Student: What is the target, and where does the binder sit?

Tutor: It is a DUF1273 family protein from Rikenellaceae, possibly a single domain. A nanobody is modelled against a mostly helical patch and its neighbouring loops. Every structure and binding outcome here is computed, not measured.

Student: The target sequence is: MRNDLQTSVAFTGHRAMSYAAGDSAEALRLRLDATLRDLYARGARCFYSGMAEGFDLIAARAVLDLQRQYSDVQLIAAVPFRGHGRSFSAVVQRDYEQILRSANRVEVLAEEYSRECFLRRDDYMVERAATVVAWFDGRAGGTAYTVARARALGREVINLYRDGQMELF

The starting nanobody, numbered sequentially, is: QVQLVESGGGLVQAGGTLKLSCAASGSISSFDFMAWYRQAPGKQRELVASISSLGSTVYADSVKGRFTISKDNAENTLYLRMNSLKPEDTAVYYCKAVRLGDSGIYDYWGQGTQVTVSS

Predicted structure:
Amino acid sequence: MRNDLQTSVAFTGHRAMSYAAGDSAEALRLRLDATLRDLYARGARCFYSGMAEGFDLIAARAVLDLQRQYSDVQLIAAVPFRGHGRSFSAVVQRDYEQILRSANRVEVLAEEYSRECFLRRDDYMVERAATVVAWFDGRAGGTAYTVARARALGREVINLYRDGQMELF
Amino acid sequence: QVQLVESGGGLVQAGGTLKLSCAASGSISSFDFMAWYRQAPGKQRELVASISSLGSTVYADSVKGRFTISKDNAENTLYLRMNSLKPEDTAVYYCKAVRLGDSGIYDYWGQGTQVTVSS
């Protein structure tokens, strides 16, 4: 299993996609697509999604779209436990399963659900990526944990939450 | 007020071993993760090693294979075992603990302990 930290990206974001005034799902996708193209130009090739409902699935889909342009892009699905996604709505489940079938690797991190499985999945991804692309509004929870850990580890954190001011880099 | 106190630093010959300790005034199981950082003269503070509440560890490339981070929840102490020390490891070593709370991220730092590695 090869893991080149410097060319790997991990995603973290909220499950509920509540957009600030003046933002939207379409605007987020434009910012995400631009960010992924920039990261690719800088050498990024491996992209980890935690496969949670919300931002993780949006990001995974965006990586698969990028892969259609650049065949050396790899999506790695970090699945917290076997059977994850079963409780999603039927529409989301279909999308989830299609993404898993298209991923270059599927890493099932536990055979059964536990209270710690999501935190272990987050640790797994942050350990393996020099860059974290986030959709984070500051609320407490798993996204806050992942962002805090990434910053402490010296990872680059690119937060896409807001009206697109992140593109000034 | 959570206090972090480092100990175990000192002067050691190249190739030697030291074990740093960071004693917490409260339970370390309440932290989401802990870490060791170091700062050499004229350089920026850099990560050495980190350990999550679930035991996941990350090391700086410069110390992989030589240093080991660990913690003891019962003793409320974070450790850094440093083997095969080099003069380049000379720095002040700082303990950090991070707790996520309702109103933000809380960082706690120790005062630092000097490690000096002579050739």

The first trial is D32L. Does it enhance affinity, reduce it or leave it alone?

Tutor: It greatly reduces predicted affinity. Binder D32, in CDR1, rests against target Y145, but with leucine no reliable complex emerges. The position may prefer a polar side chain.

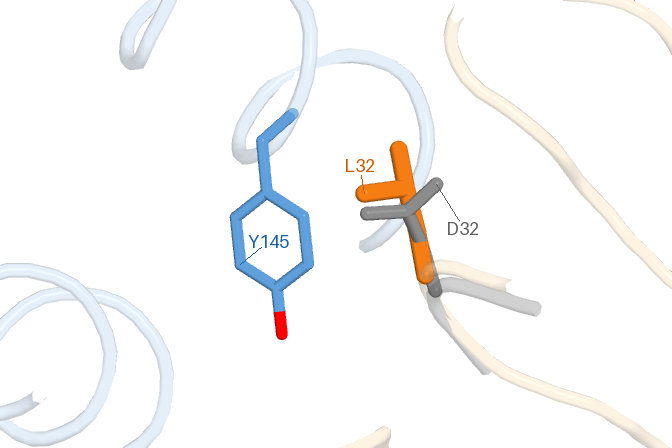
D32L beside Y145, with the old side chain gray, the new one orange and target residues blue. Throughout, dashed lines are the polar contacts of just the one model drawn; the text goes by what most predictions agree on, which may be fewer bonds.

Student: Does K96T bind more tightly than the parent, the best design so far?

Tutor: No, predicted binding is far weaker. Binder K96, in CDR3, only grazes target A152, yet the threonine variant has no dependable placement. So light a contact hardly explains the loss.

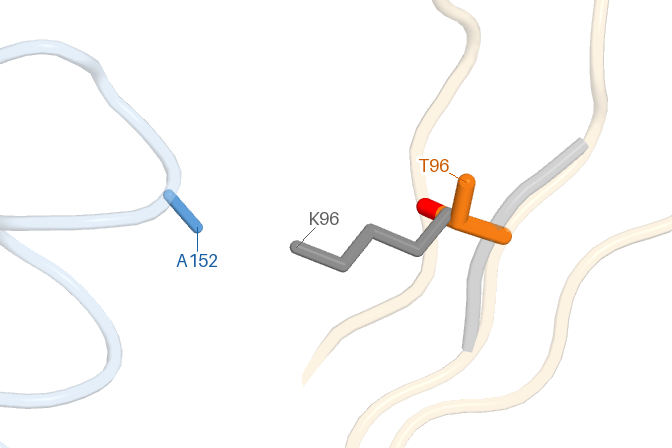
K96T near target A152, overlaid on the parent's pose.

Student: What do F33Y and S56T do together?

Tutor: Modelled binding becomes much weaker. Binder F33 lies against target A148, R149 and A152. In CDR2, S56 touches target D123 and hydrogen-bonds to E127 and, through its backbone, R149. The pair leaves the pose uncertain, and neither substitution can be blamed individually.

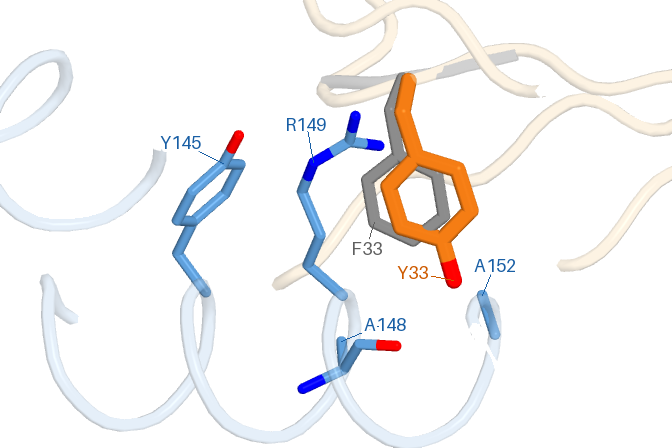
F33Y near target Y145, A148, R149 and A152, overlaid on the parent's pose.

Student: Is S56R likely to hurt?

Tutor: No, it is predicted to help. Arginine keeps the contact with target D123 and replaces the hydrogen bonds with a salt bridge to E127, though it approaches the positive R149. Binder Y37 and K96 gain hydrogen bonds to the target backbone at G154 and R151, and V98 meets A148. Binder D32 leaves Y145, and S52 loses its bond to D123. The benefit could come from the charge pair or this wider adjustment. This variant becomes the parent.

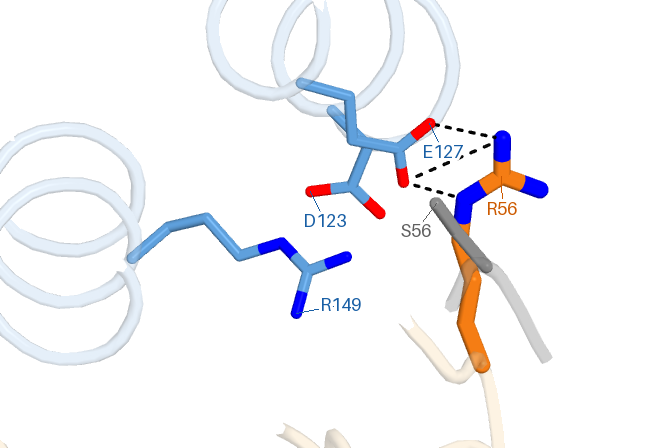
S56R among target D123, E127 and R149.

Student: Predict the consequence of V58E for engagement.

Tutor: Much weaker engagement is expected. Binder V58, in CDR2, nestles against target E127 and L153. Glutamate gives no credible pose, perhaps because it brings negative charge beside an acid and a hydrophobic side chain.

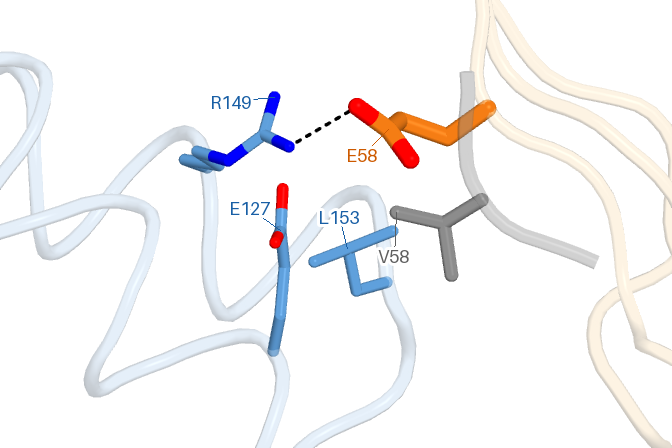
V58E beside target E127, R149 and L153.

Student: Does F33Y alone gain or lose affinity?

Tutor: It loses heavily in the prediction. The parent's F33 sits among target Y145, A148, R149 and A152, and adding just a hydroxyl leaves the complex unresolved. The space may be too snug or too nonpolar for it. This substitution could account for the earlier pair's loss, so S56T remains unjudged.

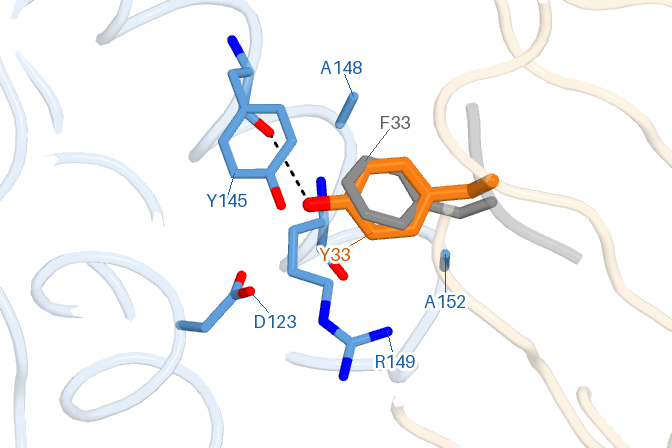
F33Y among target Y145, A148, R149 and A152.

Student: How would you categorise L100E with I105V?

Tutor: As strongly affinity-reducing, by prediction. In CDR3, L100 covers target A144, Y145 and A148. Binder I105 contacts F136, A144, V147, A148 and R151, with a backbone hydrogen bond to R151. No trustworthy pose remains. Adding charge or trimming a side chain could each spoil this largely hydrophobic patch.

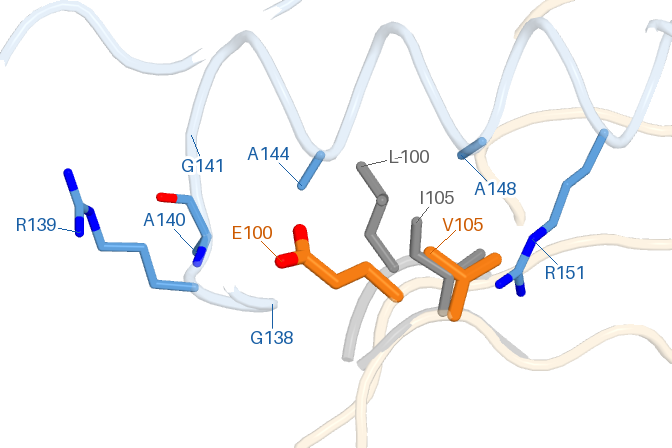
L100E and I105V near target A144, A148 and R151, overlaid on the parent's pose.

Student: Does M34V bind more tightly than the parent?

Tutor: Yes, it is predicted to. Binder M34 has no consistent target contact, and valine only brushes R149 and A152. However, binder S52 regains its hydrogen bond to D123, S53 gains one to Y145, and V98 reaches R151, while F33 leaves A152 and L100 leaves Y145. The smaller residue may act indirectly by reseating the loops. M34V joins S56R in the parent.

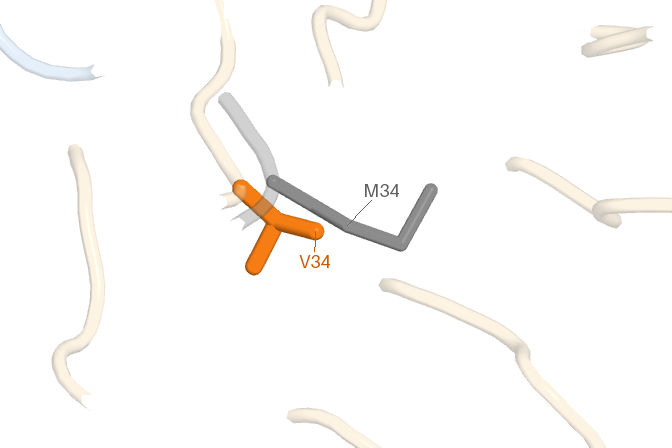
M34V, with no target residue close enough to draw.

Student: What follows from F33M with D107Y?

Tutor: Computed binding becomes far weaker, without a convincing pose. The pair removes the F33 ring from target Y145, A148 and R149, and the acid through which CDR3's D107 forms a salt bridge with R151. Either could be responsible.

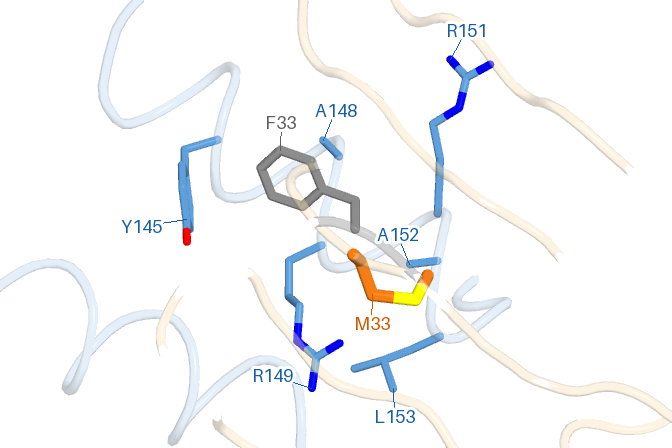
F33M near target Y145, A148 and R149, overlaid on the parent's pose.

Student: Would V58T harm the interaction?

Tutor: Yes, severely, according to the prediction. Threonine resembles valine in shape, yet the fit against target E127 and L153 gives way to an uncertain pose. Together with V58E, this suggests that polarity is unwelcome here.

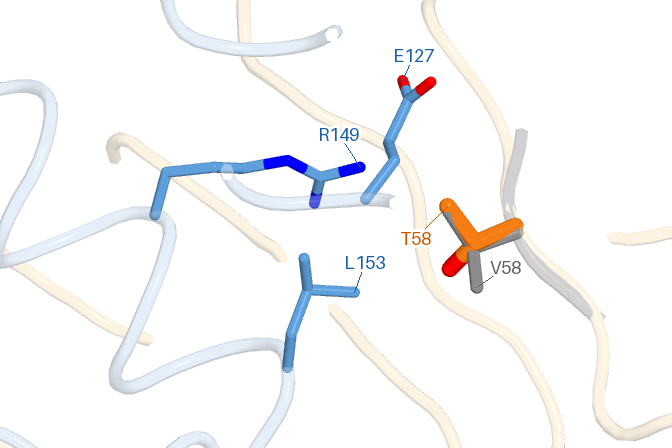
V58T near target E127, R149 and L153, overlaid on the parent's pose.

Student: What do you expect from V98I?

Tutor: Probably weaker engagement. In CDR3, isoleucine touches the same target residues as valine, A148, R151 and A152, and binder L100 regains Y145. These contacts do not explain the decline, though the extra bulk may fit less well.

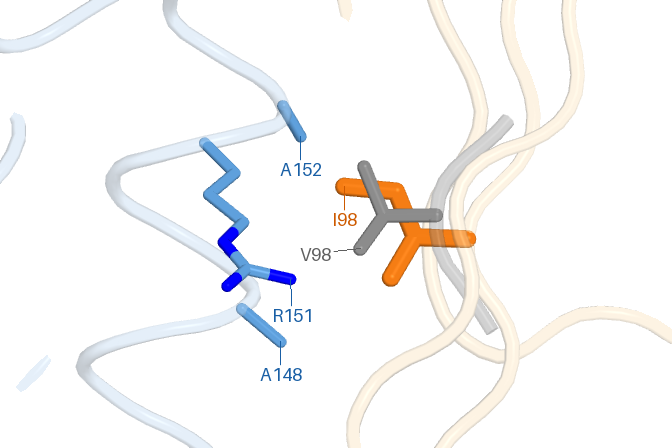
V98I against target A148, R151 and A152.

Student: Does V98I with R99L gain or lose affinity?

Tutor: It loses predicted affinity relative to the parent. Binder I98 again keeps valine's partners, and neither R99 nor L99 holds a lasting target contact. Adding leucine does not rescue V98I.

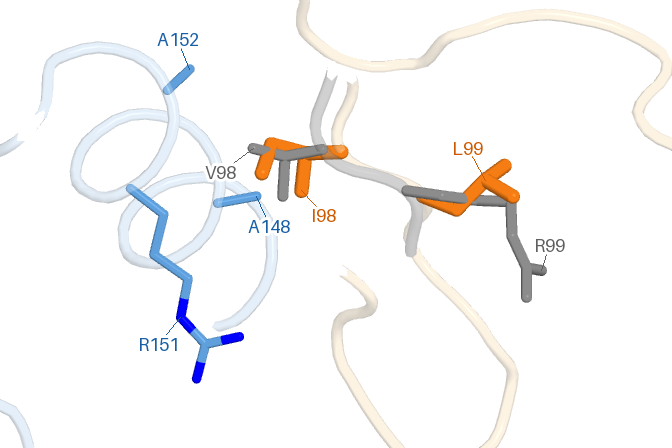
V98I and R99L, with target A148, R151 and A152.

Student: Which category does L54S fall into?

Tutor: Strongly affinity-reducing, as modelled. In CDR2, L54 lies along target E116, L119 and R120, whereas serine loses steady contact. Hydrogen bonds from binder S50 to R149, S52 to D123 and S53 to Y145 also vanish, although F33 regains A152 and L100 regains Y145. Leucine appears to anchor the loop so that these serines can bond.

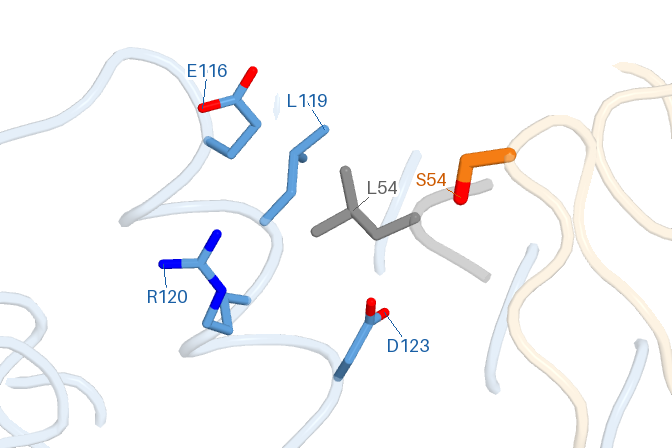
L54S beside target E116, L119, R120 and D123.

Student: Does D32N with R56S bind more tightly than the parent?

Tutor: Yes, tighter binding is predicted. Neither D32 nor N32 steadily touches the target here. Binder R56 pairs with E127 but now sits near the positive R128. Serine gives up that salt bridge, keeps the D123 contact and restores the hydrogen bonds to E127 and R149, while binder I105 leaves A148. Relief of repulsion may help, but arginine was favored in an earlier background, and neither substitution is isolated here. Both are carried forward, alongside M34V.

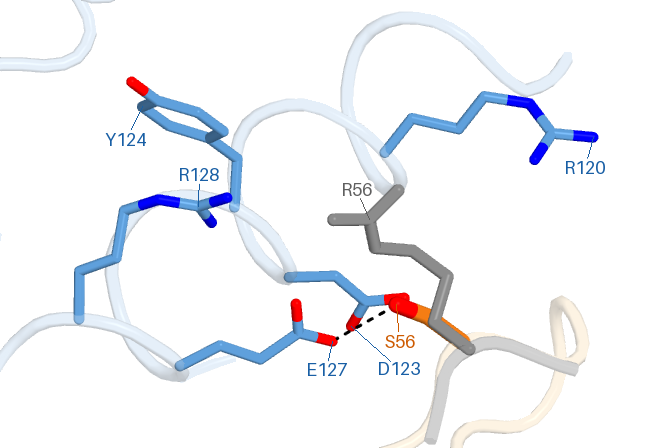
R56S near target D123, E127 and R128.

Student: What does D107Y do by itself?

Tutor: Predicted binding becomes much weaker. Tyrosine cannot replace the salt bridge from binder D107 to target R151, and no reliable pose is found. The lost charge pair is a likely cause, though added bulk could contribute.

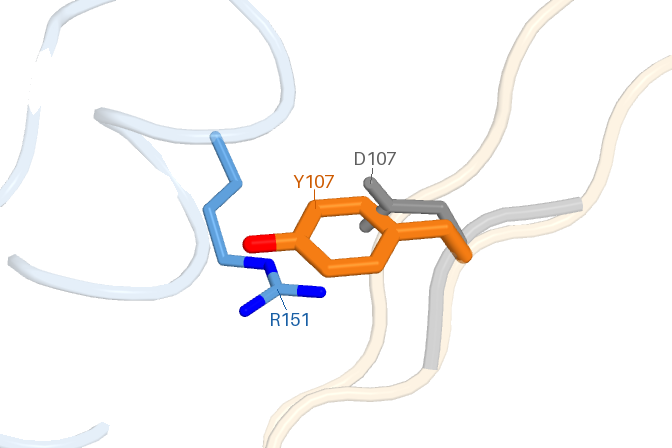
D107Y beside target R151, overlaid on the parent's pose.

Student: Is V58L with I105G likely to hurt?

Tutor: Yes, a large loss is expected, with the pose unresolved. Leucine enlarges the side chain facing target E127 and L153, while glycine removes the one facing F136, V147 and R151. Crowding and lost packing are both plausible, and this trial cannot separate them.

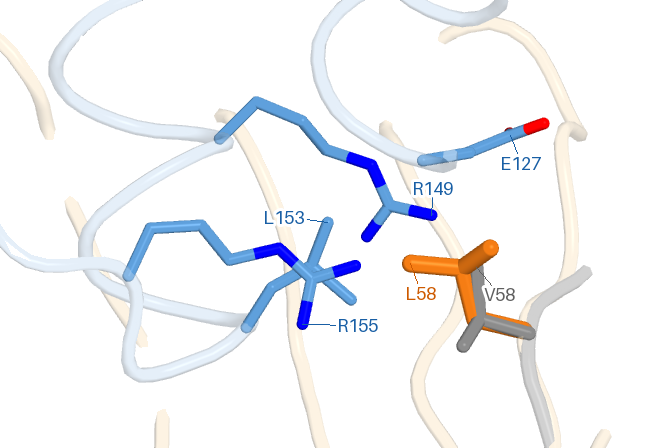
V58L near target E127, L153 and R155, overlaid on the parent's pose.

Student: Which design is best overall?

Tutor: The one carrying D32N and M34V, with S56 restored. Its modelled interface is confident, and its predicted binding is far better than the start's. Its sequence is: QVQLVESGGGLVQAGGTLKLSCAASGSISSFNFVAWYRQAPGKQRELVASISSLGSTVYADSVKGRFTISKDNAENTLYLRMNSLKPEDTAVYYCKAVRLGDSGIYDYWGQGTQVTVSS

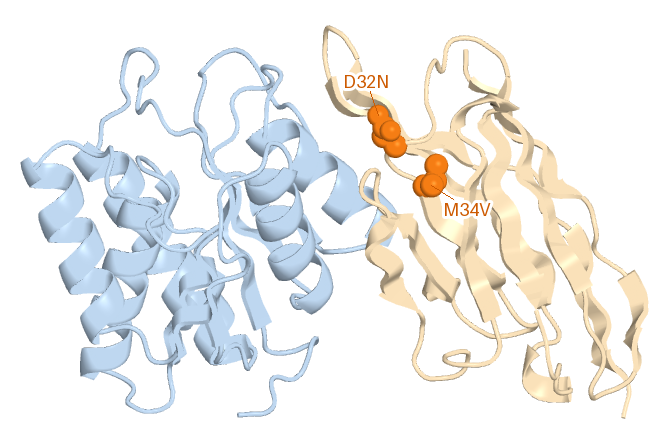
The final complex, with the target pale blue, the binder pale orange and side chains differing from the start as orange spheres.

Student: What does this target want from a binder?

Tutor: The predictions favor closely fitted hydrophobic side chains: F33 against target Y145, A148 and R149, L54 against E116, L119 and R120, and V58 against E127 and L153. In CDR3, V98, L100 and I105 cover the patch around target A148 and R151, although the latter two are varied only in combinations. Framework L47 also meets target L153.

The favored polar contacts include binder D107 pairing with R151, K96 and Y37 bonding to the target backbone, and S50, S52 and S56 bonding to R149, D123 and E127. Position 56 can take serine or arginine, depending on context. At the margins, the predictions favor valine at 34 and a small polar residue at 32.

They argue against leucine at 32, tyrosine at 33 or 107, polar residues at 58, extra bulk at 98, and shortening L54 or K96.